# Designing an antibody Fv against a GTA-gp10 family protein

The target was a GTA-gp10 family protein from Oceanicella sp. SM1341: MANRLLGETELTVGGRTLRLVMDFNALCEFEEATGRNAVTSAGAFEAGTLTMRELRAFMWAALRRYHPETSLQDAGDLLGSHGEALGRAMGA

The starting Fv was: VH: QVQLQQSGPGLVKPSQTLSLTCTVAGGSISTRYTGWSWIRQPAGKGLEWIGRILSSGIAYYNPSLKSRVTISVDTSKNQFSLRLSSVTAEDTAVYYCARFIWFGEKFPRNLDVWGKGTTVTVSS VL: AIRMTQSPSSLSASVGDRVTITCQASQDVDIALNWYQQKPGKAPKLLIYVASRLHTGVPSRFSGSGFGTDFTFTISSLQPEDIATYYCQQSDELPWTFGQGTKLEIK

The site comprised a helical face, including target Phe45, Met52 and Leu79–Glu84, and a loop at Gly48–Thr51. Binder residues are labelled HC (heavy chain) or LC (light chain) and numbered sequentially along each chain; unprefixed residues belong to the target. All structures and binding effects here came from computer prediction, not experiment. Each round modified the parent sequence, meaning the best design so far.

## HC CDR3 on the helical face

Round 1, HC I58L + F107Y, gave a predicted loss. HC Leu58 in CDR2 touched Ala47 just as isoleucine had. HC Phe107 in CDR3 had packed against Met52, Leu79 and Gly80, whereas tyrosine kept only Gly80, suggesting that its hydroxyl suited this greasy patch poorly.

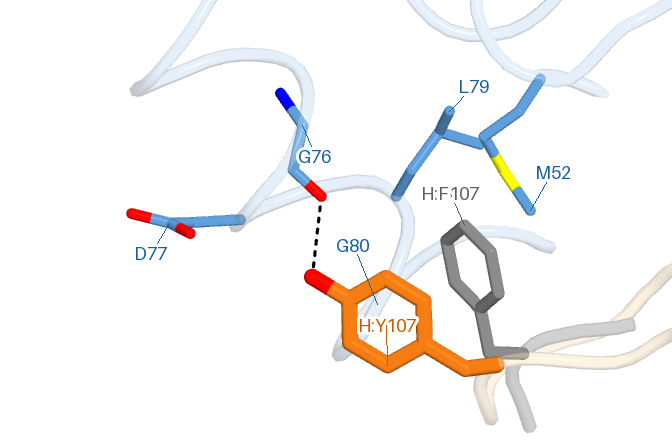
HC F107Y near target Met52, Leu79 and Gly80, with the old side chain gray, the new one orange and target residues blue. Dashes in these pictures mark polar contacts in a single prediction; the discussion ignores those that don't recur across predictions.

Round 2, HC F103L + LC L94I, was predicted to bind more tightly and became the parent sequence. HC Leu103 kept Phe45 and Gly83 but gave up Leu55, Leu79, Leu86 and Gly87, while LC 94 still only grazed Thr49. Elsewhere, HC Arg32 gained a salt bridge to Glu46, HC Arg52 a hydrogen bond to the Gly48 backbone, and HC Tyr60 packing against Thr49. The smaller side chain may have let the Fv settle differently.

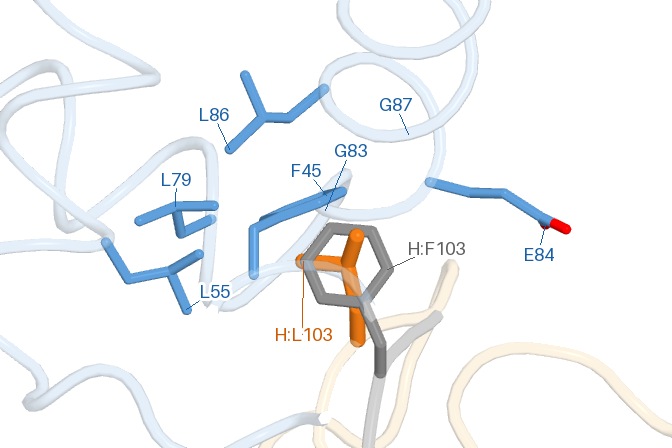
HC F103L among target Phe45, Leu55, Leu79, Gly83 and Leu86.

## The CDR1 loops and their neighbors

Round 3, HC R32G + LC D30N + Y49T, brought a large predicted loss. The model could not place the Fv reliably. The changes removed the charges behind the salt bridges from HC Arg32 to Glu46 and from LC Asp30 to Arg53 and Arg56, a plausible cause. LC Tyr49, in the framework, had made no consistent contact.

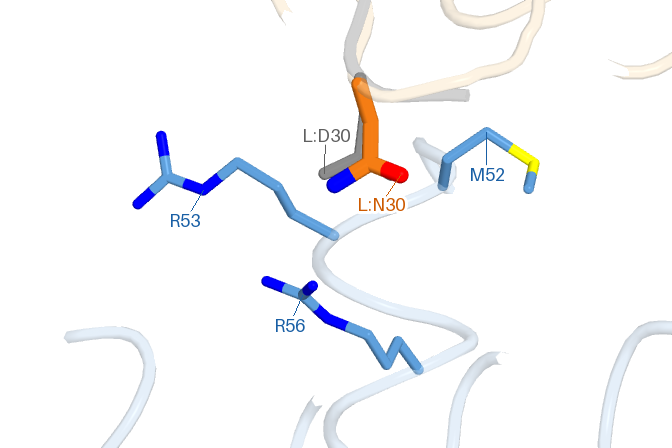
LC D30N beside target Met52, Arg53 and Arg56.

In round 4, HC Y33F + G104F + LC Y49Q underperformed badly in silico. No dependable binding mode emerged. HC Tyr33 had rested on Phe45, and HC Gly104 had hydrogen-bonded to Glu84, backbone to backbone. Such a close approach may leave little room for a phenyl ring.

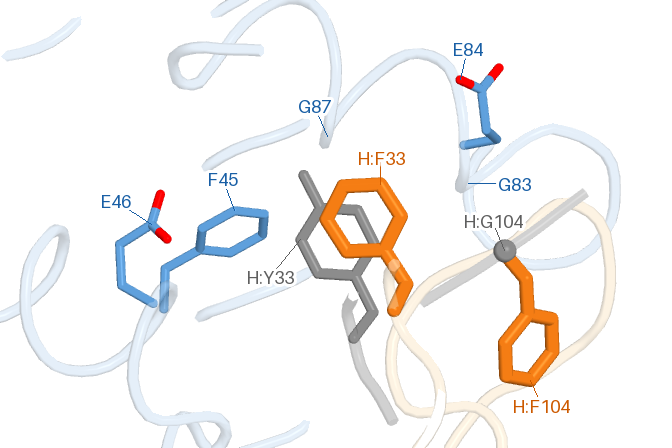
HC G104F and Y33F near target Phe45, Gly83 and Glu84.

Round 5, HC Y33T + R109H, was predicted to bind far more weakly. Its placement was also uncertain. Threonine removed the ring that had met Phe45, and histidine probably lacked the reach of HC Arg109, which had bonded to the Leu50 backbone and lain against Met52.

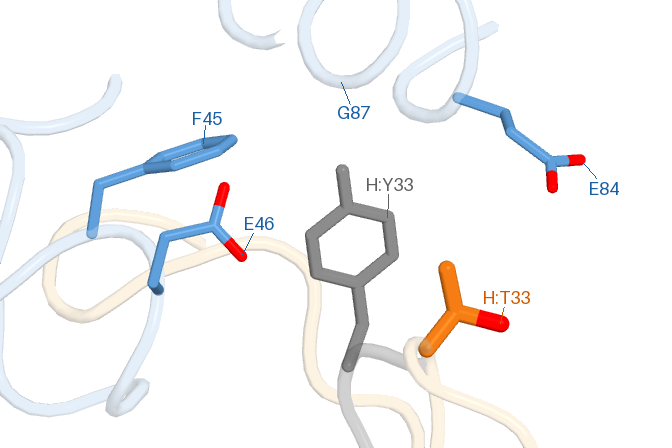
HC Y33T near target Phe45 and Glu46, with the variant overlaid on the parent's pose.

For round 6, HC R109K + LC D30T + I31V, the predicted loss was again large, with no trustworthy pose. All three original residues had packed around Met52. Lysine kept the charge but not arginine's hydrogen-bonding geometry, threonine could not form salt bridges, and valine shortened a nonpolar contact. Any of these could have mattered.

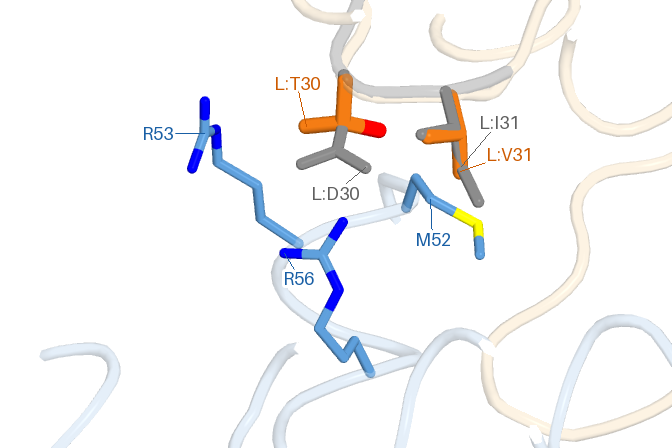
LC D30T and I31V near target Met52, Arg53 and Arg56, overlaid on the parent's pose.

## The Ala47–Thr49 edge and the Met52 patch

Round 7, HC R52E + Y60V + LC Y49N, fell far below the parent sequence in silico. HC Arg52 had hydrogen-bonded to the backbone of Ala47 and Gly48; glutamate, unable to donate to carbonyls, made no lasting contact. HC Val60 only brushed Thr49, and LC 49 remained uninvolved. New contacts appeared elsewhere, but the Glu46 salt bridge and the hold of HC Trp102 on Phe45 and Ala47 disappeared.

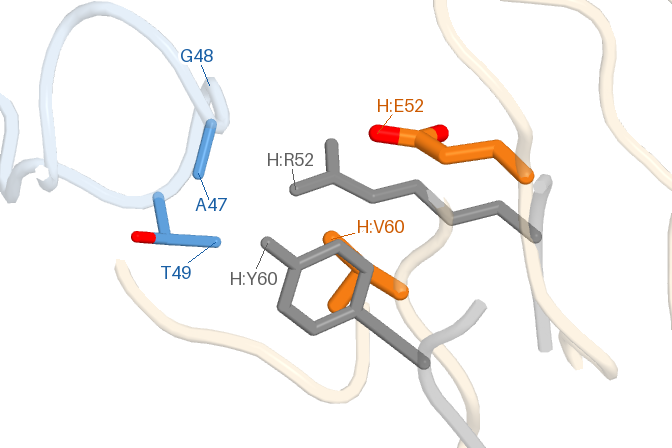
HC R52E and Y60V beside target Ala47, Gly48 and Thr49.

Round 8, HC G35S + W102F + F107L, produced a predicted gain and was carried forward. HC Phe107 had lost steady contact in the round 2 design; leucine now packed on Met52 and Gly80, with a main-chain bond to Gly80. HC Phe102 still covered Ala47 and Gly48, without tryptophan's bond to the Phe45 backbone. HC 35 stayed off the target, and HC Arg52 lost its Gly48 bond. Restored packing at HC 107 seemed the likeliest contributor, though it was not tested alone.

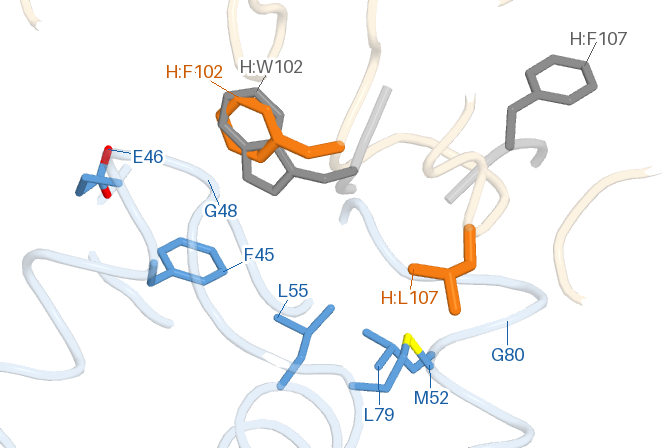
HC W102F and F107L near target Phe45, Gly48, Met52 and Gly80.

Round 9, HC R32K + L107M, left predicted binding essentially unchanged, so the parent sequence stayed. Lysine dropped the Glu46 salt bridge, methionine traded Met52 and Gly80 for Leu55 and Leu79, and HC Gly104 gained a backbone bond to Gly83. Either the salt bridge was dispensable or the new contacts offset it.

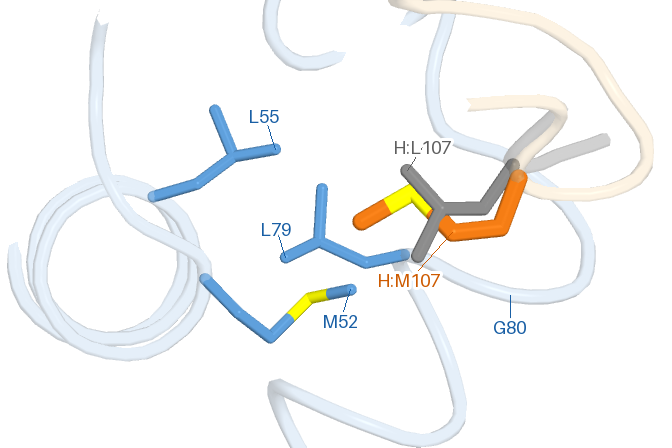
HC L107M among target Met52, Leu55, Leu79 and Gly80.

With round 10, HC Y33I + E105Q + L107N + LC I31V, came a large predicted loss. Polar HC Asn107 abandoned Met52 and Gly80, and HC Ile33 moved from Phe45 to Glu84. HC 105 kept its backbone bond to His82 but lost the one to Gly83, while LC Val31 still reached Met52. Lost hydrophobic packing was a reasonable suspect.

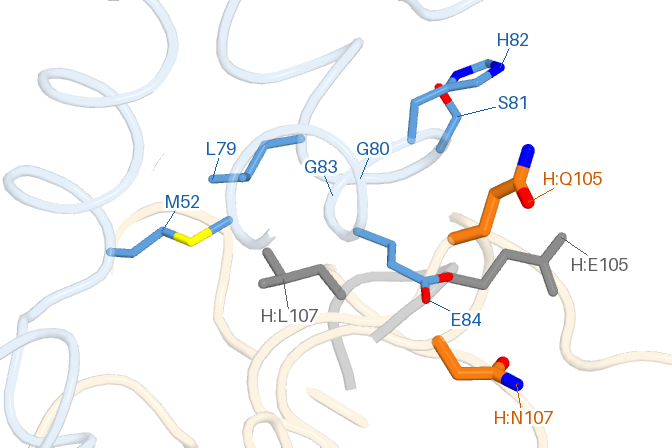
HC E105Q and L107N near target Met52, Gly80, His82 and Gly83.

## The HC CDR3 tip along Gly80–Glu84

Round 11, HC L54R + G104D + K106W + L107M, was predicted to bind much more weakly. The complex could not be modelled with confidence. Arginine replaced a nonpolar contact with Ala47, tryptophan added bulk where lysine had skimmed Gly80, and aspartate put a negative charge near Glu84. HC Met107 had been tolerated in round 9, which pointed toward the other changes.

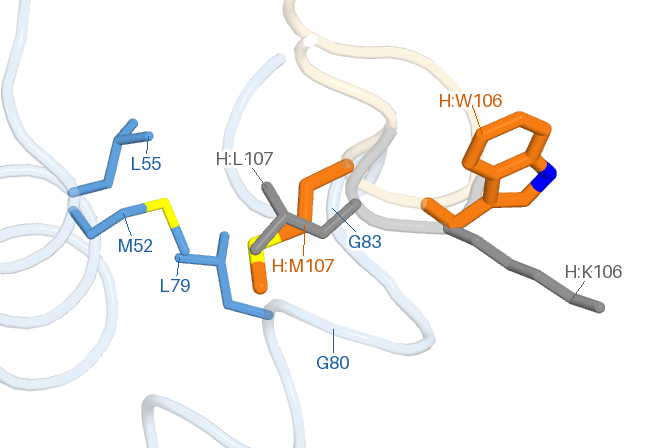
HC L107M and K106W near target Met52, Leu79 and Gly80.

Round 12, HC G104N + L107M + R109H + LC I31L, also underperformed heavily in silico, without a credible pose. It altered the glycine bonded to Glu84, the arginine bonded to Leu50, and the packing around Met52. Every replacement of HC Gly104 or HC Arg109 had now accompanied a large predicted loss, though always alongside other changes.

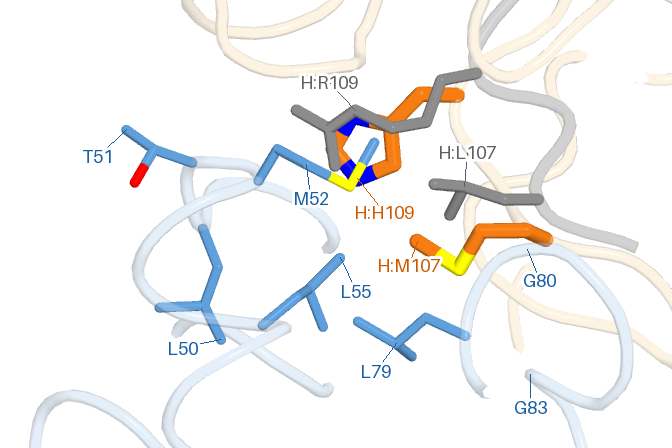
HC R109H and L107M near target Leu50, Met52 and Leu79.

Round 13, HC R52Y + L54I + I58T + E105G, outperformed the parent sequence in silico and replaced it. HC Tyr52 bonded to the backbone of both Ala47 and Gly48, where arginine had held only Ala47. HC Ile54 preserved packing on Ala47, and HC 58 remained out of contact. HC Gly105 kept the His82 bond and exchanged Gly83 for Glu84, while HC Gly104 picked up Gly83. Removing glutamate may have eased repulsion from Glu84 and let the loop lie closer.

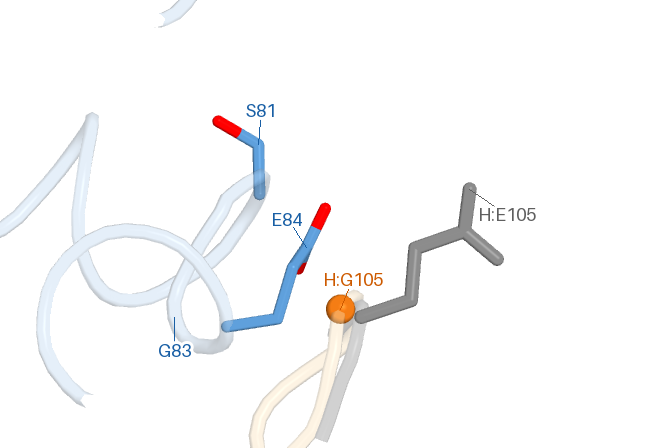
HC E105G beside target Ser81, Gly83 and Glu84.

Round 14, HC I54P + G105V + LC R53Y, registered a predicted loss. Proline still touched Ala47. HC Val105 bonded to the backbone of His82 and Gly83 but lost Glu84, and LC Tyr53 in CDR2 gave up arginine's bond to the Gly80 backbone. Either missing bond could have contributed.

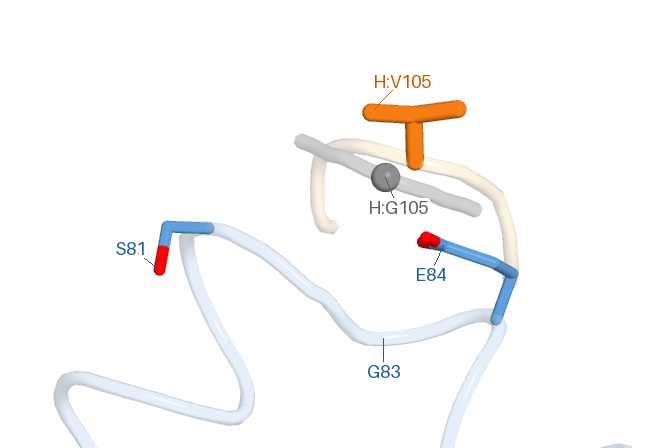
HC G105V next to target Ser81, Gly83 and Glu84.

The round 15 variant, HC G105L + LC D28L, was predicted to bind more weakly. Leucine at HC 105 leaned on Glu84 in place of glycine's bonds to His82 and Glu84. LC Asp28 had only fleetingly met Arg53 in this parent, so the lost backbone bonds seemed the likelier cause.

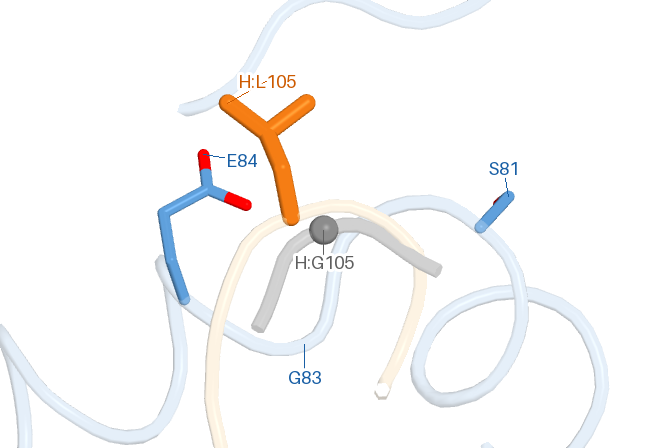
HC G105L alongside target Ser81, Gly83 and Glu84.

Round 16, HC L103F + L107K + LC D92N, showed a large predicted loss. HC Phe103 regained its broad packing, reaching Leu55, Leu79, Leu86 and Gly87, but charged HC Lys107 left Met52 and Leu79. The backbone bonds from HC Gly104 to Gly83 and HC Gly105 to His82 also vanished. LC Asn92 in CDR3 preserved the contacts with Thr51 and Met52. Wider packing at HC 103 apparently could not compensate for a disturbed loop.

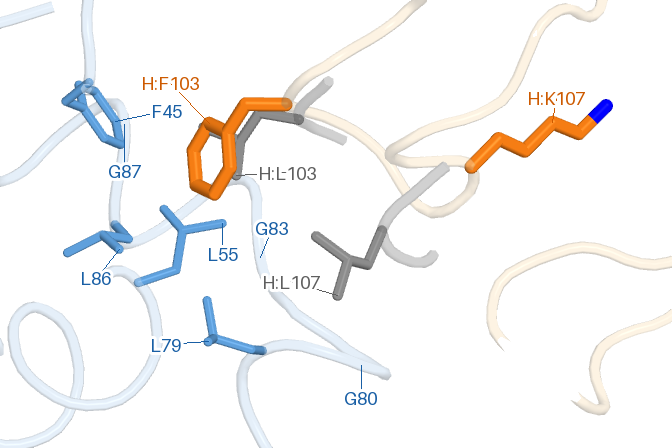
HC L103F and L107K near target Phe45, Leu55, Leu79 and Gly83.

Round 17, HC F102S + G105L, underperformed in silico. Serine scarcely reached Gly48, where the ring had covered Glu46 through Gly48. HC Leu105 packed on Glu84 and bonded to Gly83, but glycine's bonds were lost, as was the bond from HC Gly104 to Gly83. New packing of LC Glu93 on Thr51 was seemingly too little to compensate.

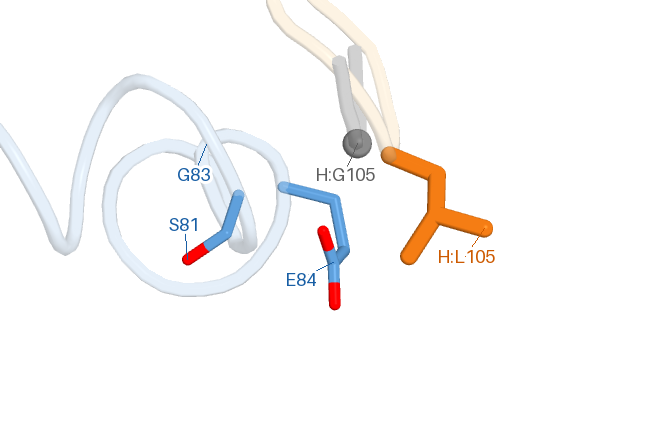
HC G105L near target Ser81, Gly83 and Glu84.

## The whole interface

The best design came from round 13 and included the changes from rounds 2 and 8. It had a confidently modelled interface and far outperformed the starting Fv in silico.

Its sequence was: VH: QVQLQQSGPGLVKPSQTLSLTCTVAGGSISTRYTSWSWIRQPAGKGLEWIGYIISSGTAYYNPSLKSRVTISVDTSKNQFSLRLSSVTAEDTAVYYCARFIFLGGKLPRNLDVWGKGTTVTVSS VL: AIRMTQSPSSLSASVGDRVTITCQASQDVDIALNWYQQKPGKAPKLLIYVASRLHTGVPSRFSGSGFGTDFTFTISSLQPEDIATYYCQQSDEIPWTFGQGTKLEIK

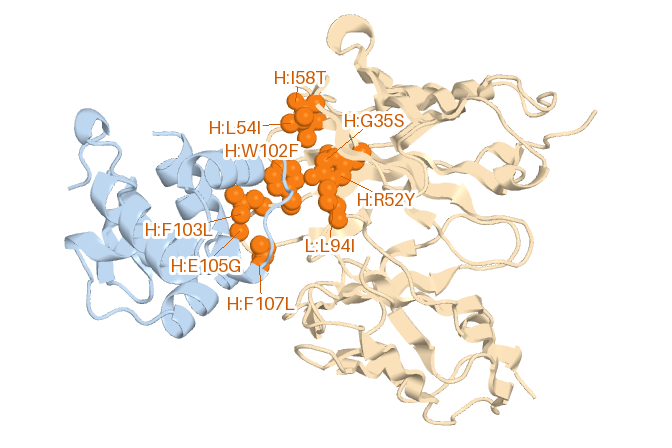
The final complex, with the target pale blue, the binder pale orange and side chains that differ from the start as orange spheres.

Because changes always came in groups, preferences at single positions remained inferences. On the helical face, the predictions favored moderate, nonpolar side chains: HC Leu103 against Phe45 and Gly83, and HC Leu107, or possibly methionine, by Met52 and Leu79. They also favored HC Tyr33 on Phe45 and LC Ile31 on Met52. Along Glu46–Thr49 they favored packing by HC Phe102, HC Ile54 and HC Tyr60.

Much of the modelled recognition used the target's backbone. Glycines at HC 104 and 105 suited the close approach to His82–Glu84. Hydrogen-bond donors suited HC 52 (tyrosine, to Ala47 and Gly48), HC 109 (arginine, to Leu50) and LC 53 (arginine, to Gly80). LC Asp92 held Thr51 and Met52, and acidic LC Asp30 paired with Arg56.

The predictions argued against bulk at HC 104 or 105, polar or charged residues at HC 107, an acid at HC 52, a small residue at HC 102, and replacing HC Tyr33, HC Arg109 or LC Asp30.